# Fitting a minibinder to a hydrophobic patch with charged edges

How do you cover an oily stretch of protein surface when charged side chains sit right beside it? Nonpolar groups benefit from being shielded from water, while a buried charge usually needs a partner. This site on tRNA 2-thiouridine synthesizing protein C from Marinagarivorans poses both problems, with leucine, alanine, methionine and phenylalanine lying among glutamates, lysines and arginines.

The target sequence: MQPCDLLFIFRHSPYGSSLGREGLEAALAAGAFEQNMAILFLDDGVFQLISNQAAEAIQRKSHQKMSAALPLFGIDTLYAASDSLKARNLDADATTLDVQLLSTDEIRTLMNSAKTVLSF

The starting minibinder, 82 residues long: SWDDEEIFEELVEEFEEFFEELKEKIEENKNGDDEEFIIFLFEVIMRSFRIAIKLFKDKGDYKLAIKIMRKLIRILKKILKM

This is the structural model for those sequences.
């Protein structure tokens, strides 16, 4: 786990609110600005890492598809809260992005060491 | 400085050339599976470009504006290879 200047915390599901999209757009902009940054998927934000077959069935814009922009913008430091995935019965092996799982203690350390934390 | 201005103008010209290719890629993917993703990338890239212009013209942060332009060109090249 590496220290970072700017930590994005994604707390919301990609469905039912615009916060997931807003966070993704802000993170991509930060990547374009060459910021030393990381993203942590926490709480309901872990749903952003899982394919939603219902959205695919309606052939509309998919958040997981838009998240593929992250590596294009050079954003490679992605974390997910292990307890958040477990609490939601989500399989850590089925995530759509390459994330490193963090314990609650590791998340606390990450948040305390980041110069700036932005929550979405 | 005027050296930074010349560098920035050259980068903007290069960006505009690749950006025109991106517009063509959008037209080629009209009604295709990737149309929405490519339009999304277009929107994010345009927002970042406008910020780079503002940093250069209004804030005088020439080095950051130049860094952003170089990054956007790299991103465009990656997108165009997809």
């Amino acid at each position: 786990m590496q220290p970072c200047d700017l930590l994005f915390i994604f707390r919301h599901s990609p469905y039912g609110s615009s916060l997931g999209r807003e966070g993704l757009e802000a993170a991509l902009a930060a990547g374009a600005f060459e910021q030393n940054m990381a993203i942590l998927f926490l709480d309901d934000g872990v749903f952003q890492l899982i394919s939603n077959q219902a959205a695919e069935a309606i052939q509309r814009k998919s958040h997981q598809k838009m998240s593929a922009a992250l590596p294009l913008f050079g954003i490679d430091t992605l974390y997910a809260a292990s307890d958040s995935l477990k609490a939601r019965n989500l399989d850590a092996d089925a995530t759509t992005l390459d994330v490193q799982l963090l314990s609650t203690d590791e998340i606390r350390t990450l948040m305390n060491s980041a110069k700036t934390v932005l929550s979405f | 400085s005027w050296d930074d201005e010349e560098i920035f103008e050259e980068l903007v010209e290069e960006f505009e050339e690749f950006f025109e290719e991106l517009k063509e890629k959008i037209e080629e993917n009209k009604n295709g599976d990737d149309e929405e993703f490519i339009i999304f990338l277009f929107e994010v890239i345009m927002r970042s470009f406008r910020i780079a212009i503002k940093l250069f013209k209004d804030k005088g942060d020439y080095k950051l504006a130049i860094k952003i332009m170089r990054k956007l060109i790299r991103i465009l090249k990656k997108i165009l290879k997809m």

All structures and changes in binding described here are predictions, with no measurement behind them. Each design is made from the best design so far and compared with it. Edits are always to the binder, which meets the target mainly through helices 2 and 3.

## Helix 2 and its aromatic side chains

E36D/F42H is predicted to boost binding. The binder's E36 rests against target M66, which the shorter aspartate only grazes, and binder L41 loses its contact with target L72 in this model. Position 42 has no lasting contact with the target as either phenylalanine or histidine. These contacts don't explain the gain, and neither edit can be credited alone. Both are carried forward.

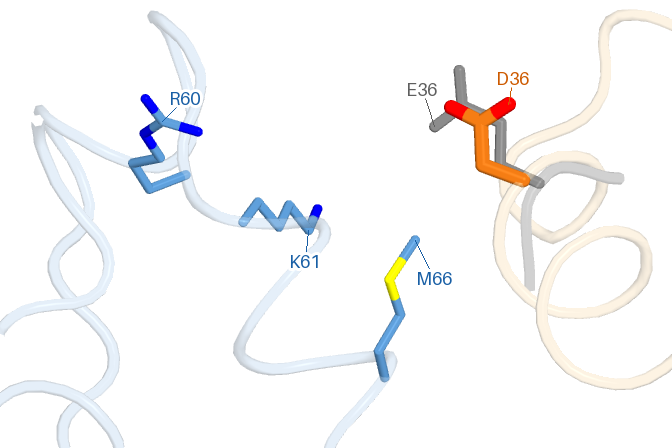
E36D near target R60, K61 and M66, with the old side chain in gray, the new one in orange and target residues in blue. These views use one predicted model apiece and draw its polar contacts as dashes; the description keeps to bonds found in a majority of the models.

F40A brings a large predicted loss. The binder's F40 spreads across target L24, L28 and M66 and also meets target R21 and E25. With alanine there, the binder can no longer be placed on the target with confidence. A methyl group probably leaves too much of that surface uncovered, and the phenylalanine stays.

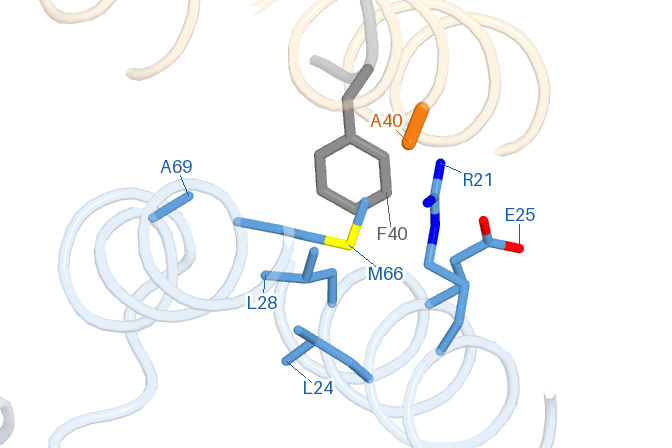
F40A among target R21, L24, E25, L28, M66 and A69.

One helical turn away, F37K ranks far worse and is dropped. The original ring lies against target K65, M66, A68 and A69, whereas the lysine design has no reliable bound arrangement. Lysine removes a broad nonpolar face and would bring a positive charge near target K65, and either could contribute.

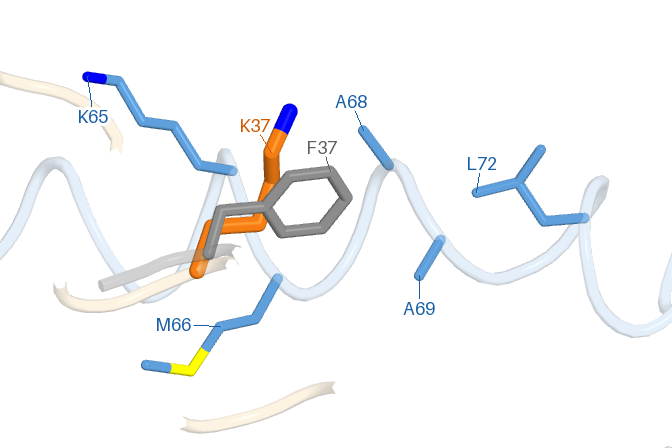
F37K with target K65, M66, A68, A69 and L72.

## Where helices 2 and 3 meet the target

The combination F40Y/I68L/K71E is predicted to diminish binding sharply. The binder's Y40 keeps target E25, L28 and M66 but lets go of target R21 and L24. Binder L68 adds target A32 to the existing contact with target F33, and nearby packing shifts.

Binder K71 had a salt bridge to target E34 and a hydrogen bond to the backbone of target F73. Glutamate gives up both and sets one negative charge beside another. Repulsion is a plausible cause, though it cannot be separated from the other changes, and the whole set is discarded.

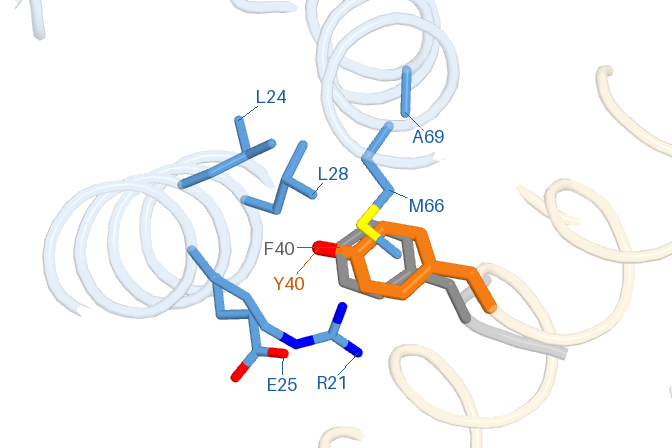
F40Y surrounded by target R21, L24, E25, L28, M66 and A69.

K67R is a predicted gain and joins the best design so far. The lysine only brushes target E34, while arginine forms a salt bridge with it, perhaps thanks to its longer reach and broader charged group. Binder K71 loses its own bridge to that glutamate, so one pairing replaces another.

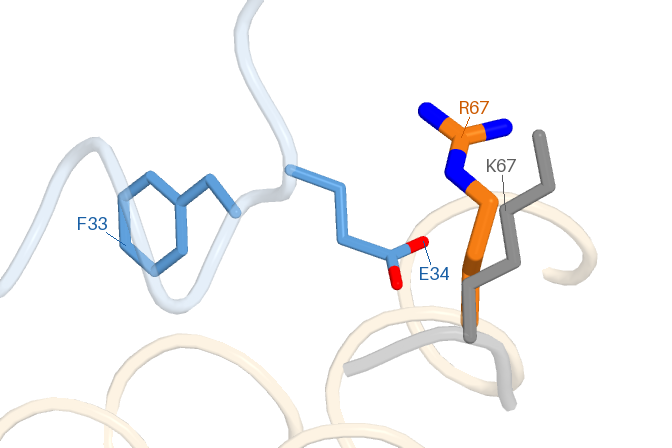
K67R beside target F33 and E34.

With F37L, the design is predicted to bind worse. Phenylalanine here touches target K65, M66, A68, A69 and L72, but leucine reaches only the methionine. Taken with the lysine result, this suggests that being nonpolar is not enough and that the ring's size and shape matter. The binder keeps F37.

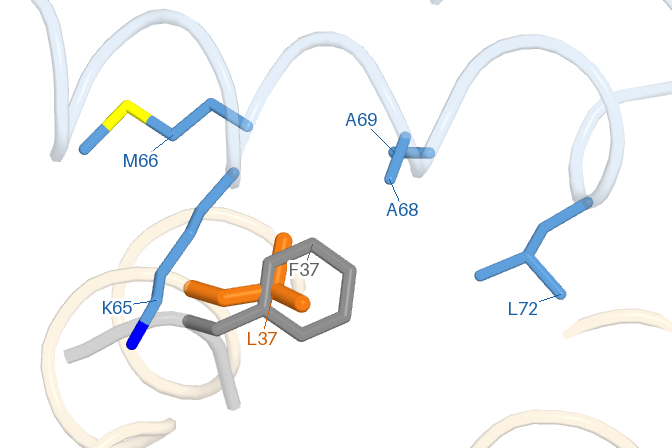
F37L facing target K65, M66, A68, A69 and L72.

## Behind the contact surface

F19I, in helix 1, ranks better and is kept. Neither side chain makes steady contact with the target, so the interface offers no direct explanation. A change in how the binder's own helices fit together is one possibility.

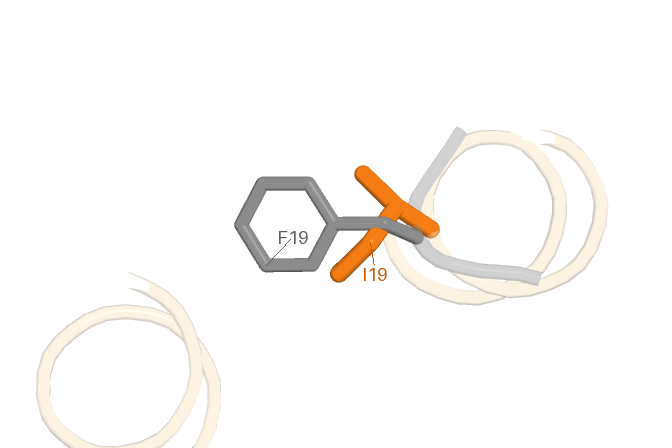
F19I, with no target residue close enough to be drawn.

L72N, in the binder's helix 3, is predicted to be very harmful and is rejected. Both leucine and asparagine merely skim target A32. Elsewhere, though, binder F40 loses target R21, and binder K78 loses its hydrogen bond to the backbone of the target's own L72. The binder's leucine may support the fold that positions these residues, a job poorly suited to asparagine, which is polar and a weak helix former.

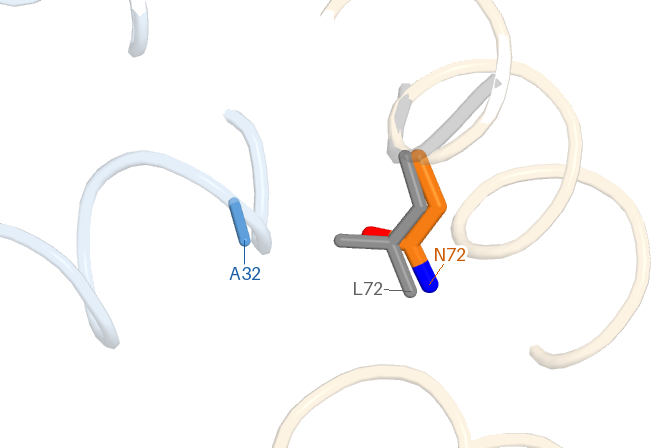
The binder's L72N next to target A32.

## The target's alanines and their aromatic neighbors

S48L/L64T/I68L is predicted to bind better. The binder's S48 hardly reaches the target, whereas leucine settles against target A29. Binder T64 gains a contact with target F33, and binder L68 covers target A32 as well as F33. In addition, binder L55 now meets that ring, and binder K71 recovers its salt bridge to target E34.

Fuller coverage of this nonpolar patch is a reasonable explanation, although no single edit can claim it. I68L also appeared in the much poorer F40Y/I68L/K71E design, which shows how little a combined result says about each member. All three edits are carried forward.

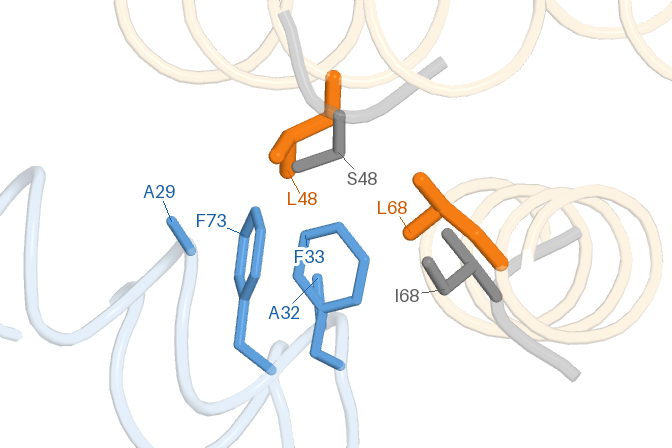
S48L and I68L with target A29, A32, F33 and F73.

V44A leaves predicted binding about the same and is not adopted. Valine touches target L28 and F73, while alanine has only a glancing contact with the latter. Binder D36 also loses target K61, but binder L48 picks up target A32, which may partly compensate.

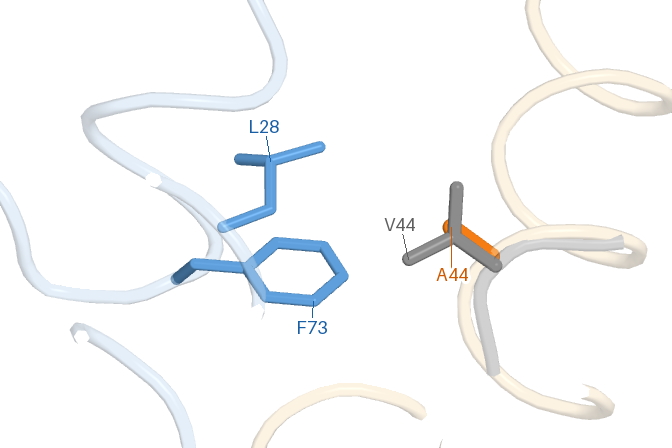
V44A opposite target L28 and F73.

## Charged edges and the nonpolar center

D34S is predicted to be harmless, with no gain to justify keeping it. The binder's D34 forms a salt bridge with target K65, and serine makes no lasting contact. If that bridge is exposed to water, it may be worth little to begin with.

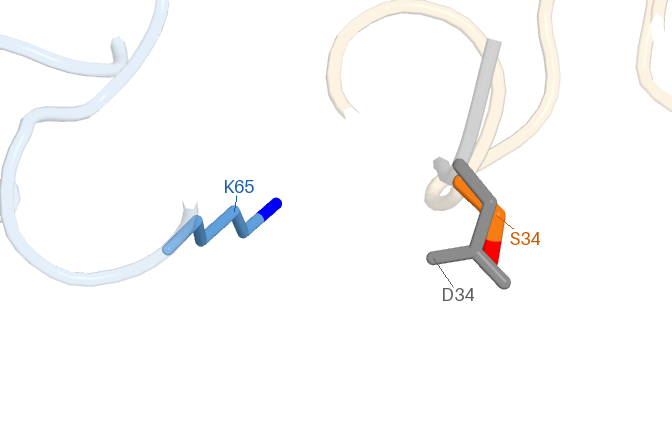
D34S near target K65.

L41D/L68M/M82W ranks far worse and is set aside. Beforehand, binder L41 lies against target A69 and L72, binder L68 against target A32 and F33, and binder M82 against target L72. Afterward, the modelled complex is too uncertain to read new contacts from. An aspartate facing a nonpolar surface is a natural suspect, but the other two edits could also be responsible.

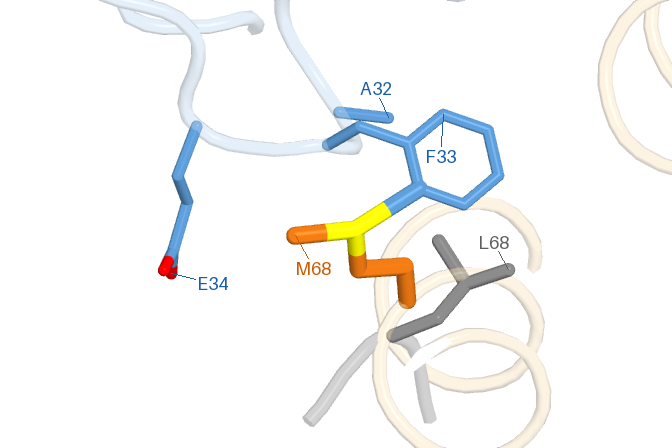
L68M alongside target A32, F33 and E34.

The charge reversal R50E makes essentially no predicted difference. Neither side chain engages the target steadily, which probably explains the tolerance. Arginine remains in the best design so far.

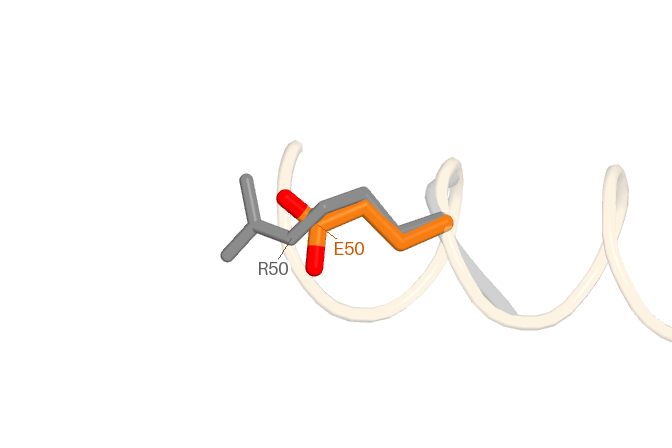
R50E, with no target residue near enough to appear.

V44A/M82I ranks about level, so neither edit is retained. Binder A44 again draws back from target L28 and F73 while binder L48 gains target A32. Isoleucine at 82 gives up methionine's contact with target L72, and binder F40 loses its contact with target E25. Some packing can apparently be shed at little predicted cost.

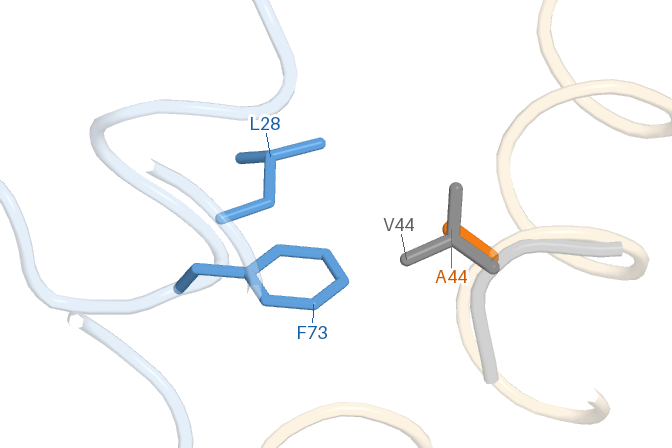
V44A, from the V44A/M82I design, with target L28 and F73.

L41I is predicted to be neutral, and leucine stays. Isoleucine holds on to target A69 but no longer reaches target L72. The exact shape of a nonpolar side chain seems less important here than at binder position 37.

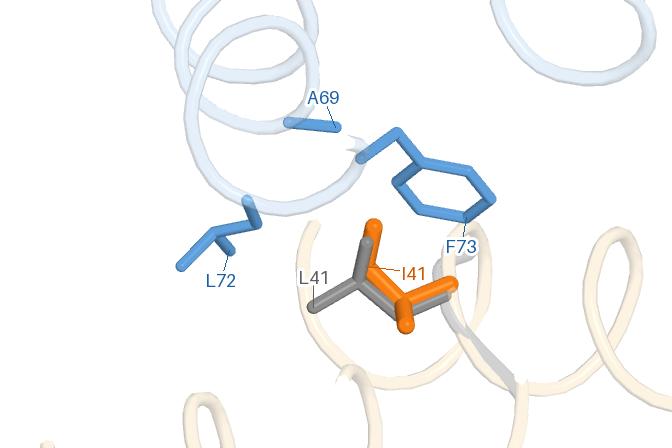
L41I near target A69, L72 and F73.

I45V/L48G/R74F gives a predicted loss and is not carried forward. Binder position 45 just grazes target F73 either way. Glycine at 48 removes the contact with target A29 and may loosen the helix, while phenylalanine at 74 forfeits a salt bridge to target E34. Binder K78 gains a hydrogen bond to the backbone of target P71, apparently too little to compensate. How the loss divides among the edits is unknown.

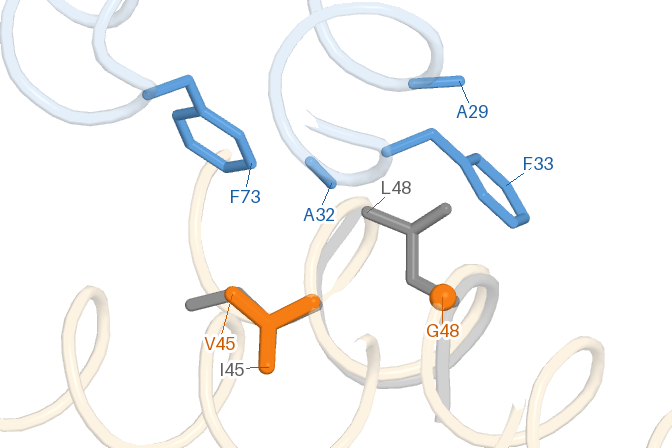
L48G and I45V with target A29, A32, F33 and F73.

With D34Q, predicted binding is roughly unchanged, and the aspartate is retained. The salt bridge to target K65 disappears, as does the contact between binder D36 and target K61. Both serine and glutamine thus suggest that this bridge is dispensable.

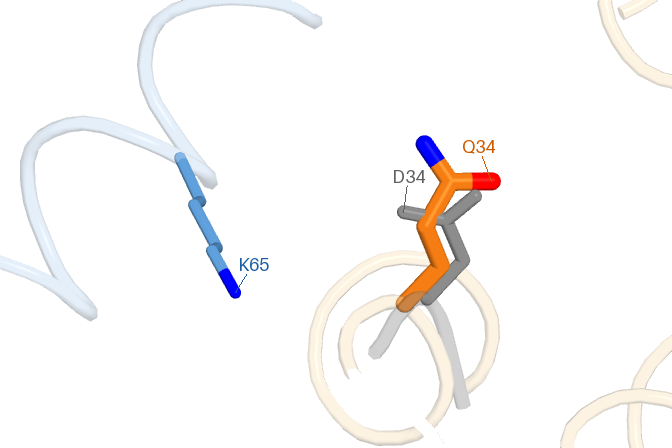
D34Q beside target K65.

## The interface as a whole

The best design overall carries F19I/E36D/F42H/S48L/L64T/K67R/I68L. It is predicted to bind far better than the starting design, and its interface is modelled with confidence.

Its sequence: SWDDEEIFEELVEEFEEFIEELKEKIEENKNGDDEDFIIFLHEVIMRLFRIAIKLFKDKGDYKTAIRLMRKLIRILKKILKM

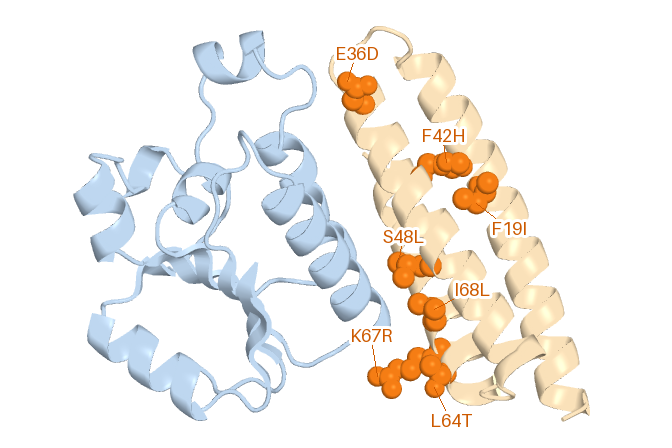
The final complex, with the target in pale blue, the binder in pale orange and side chains that differ from the start as orange spheres.

Above all, the predictions favor phenylalanine at binder positions 37 and 40, covering the target surface around L24, L28, M66 and A69. Next to them, binder position 41 accepts leucine or isoleucine, and position 44 valine or alanine. Binder L48, T64 and L68 are favored as a group over target A29, A32 and F33.

Among the charges, the predictions favor positive side chains facing target E34, supplied by binder R67, K71 and R74, though only position 67 was tested alone. The salt bridge to target K65 appears optional. Behind the interface, isoleucine is preferred to phenylalanine at binder position 19, and leucine strongly to asparagine at binder position 72.

The clearest things to avoid are replacing either of the binder's two central rings with a smaller or charged side chain, and putting asparagine in place of its L72. The combined edits also caution, less conclusively, against acidic residues at binder positions 41 and 71, and against stripping away the contacts made by binder L48 and R74.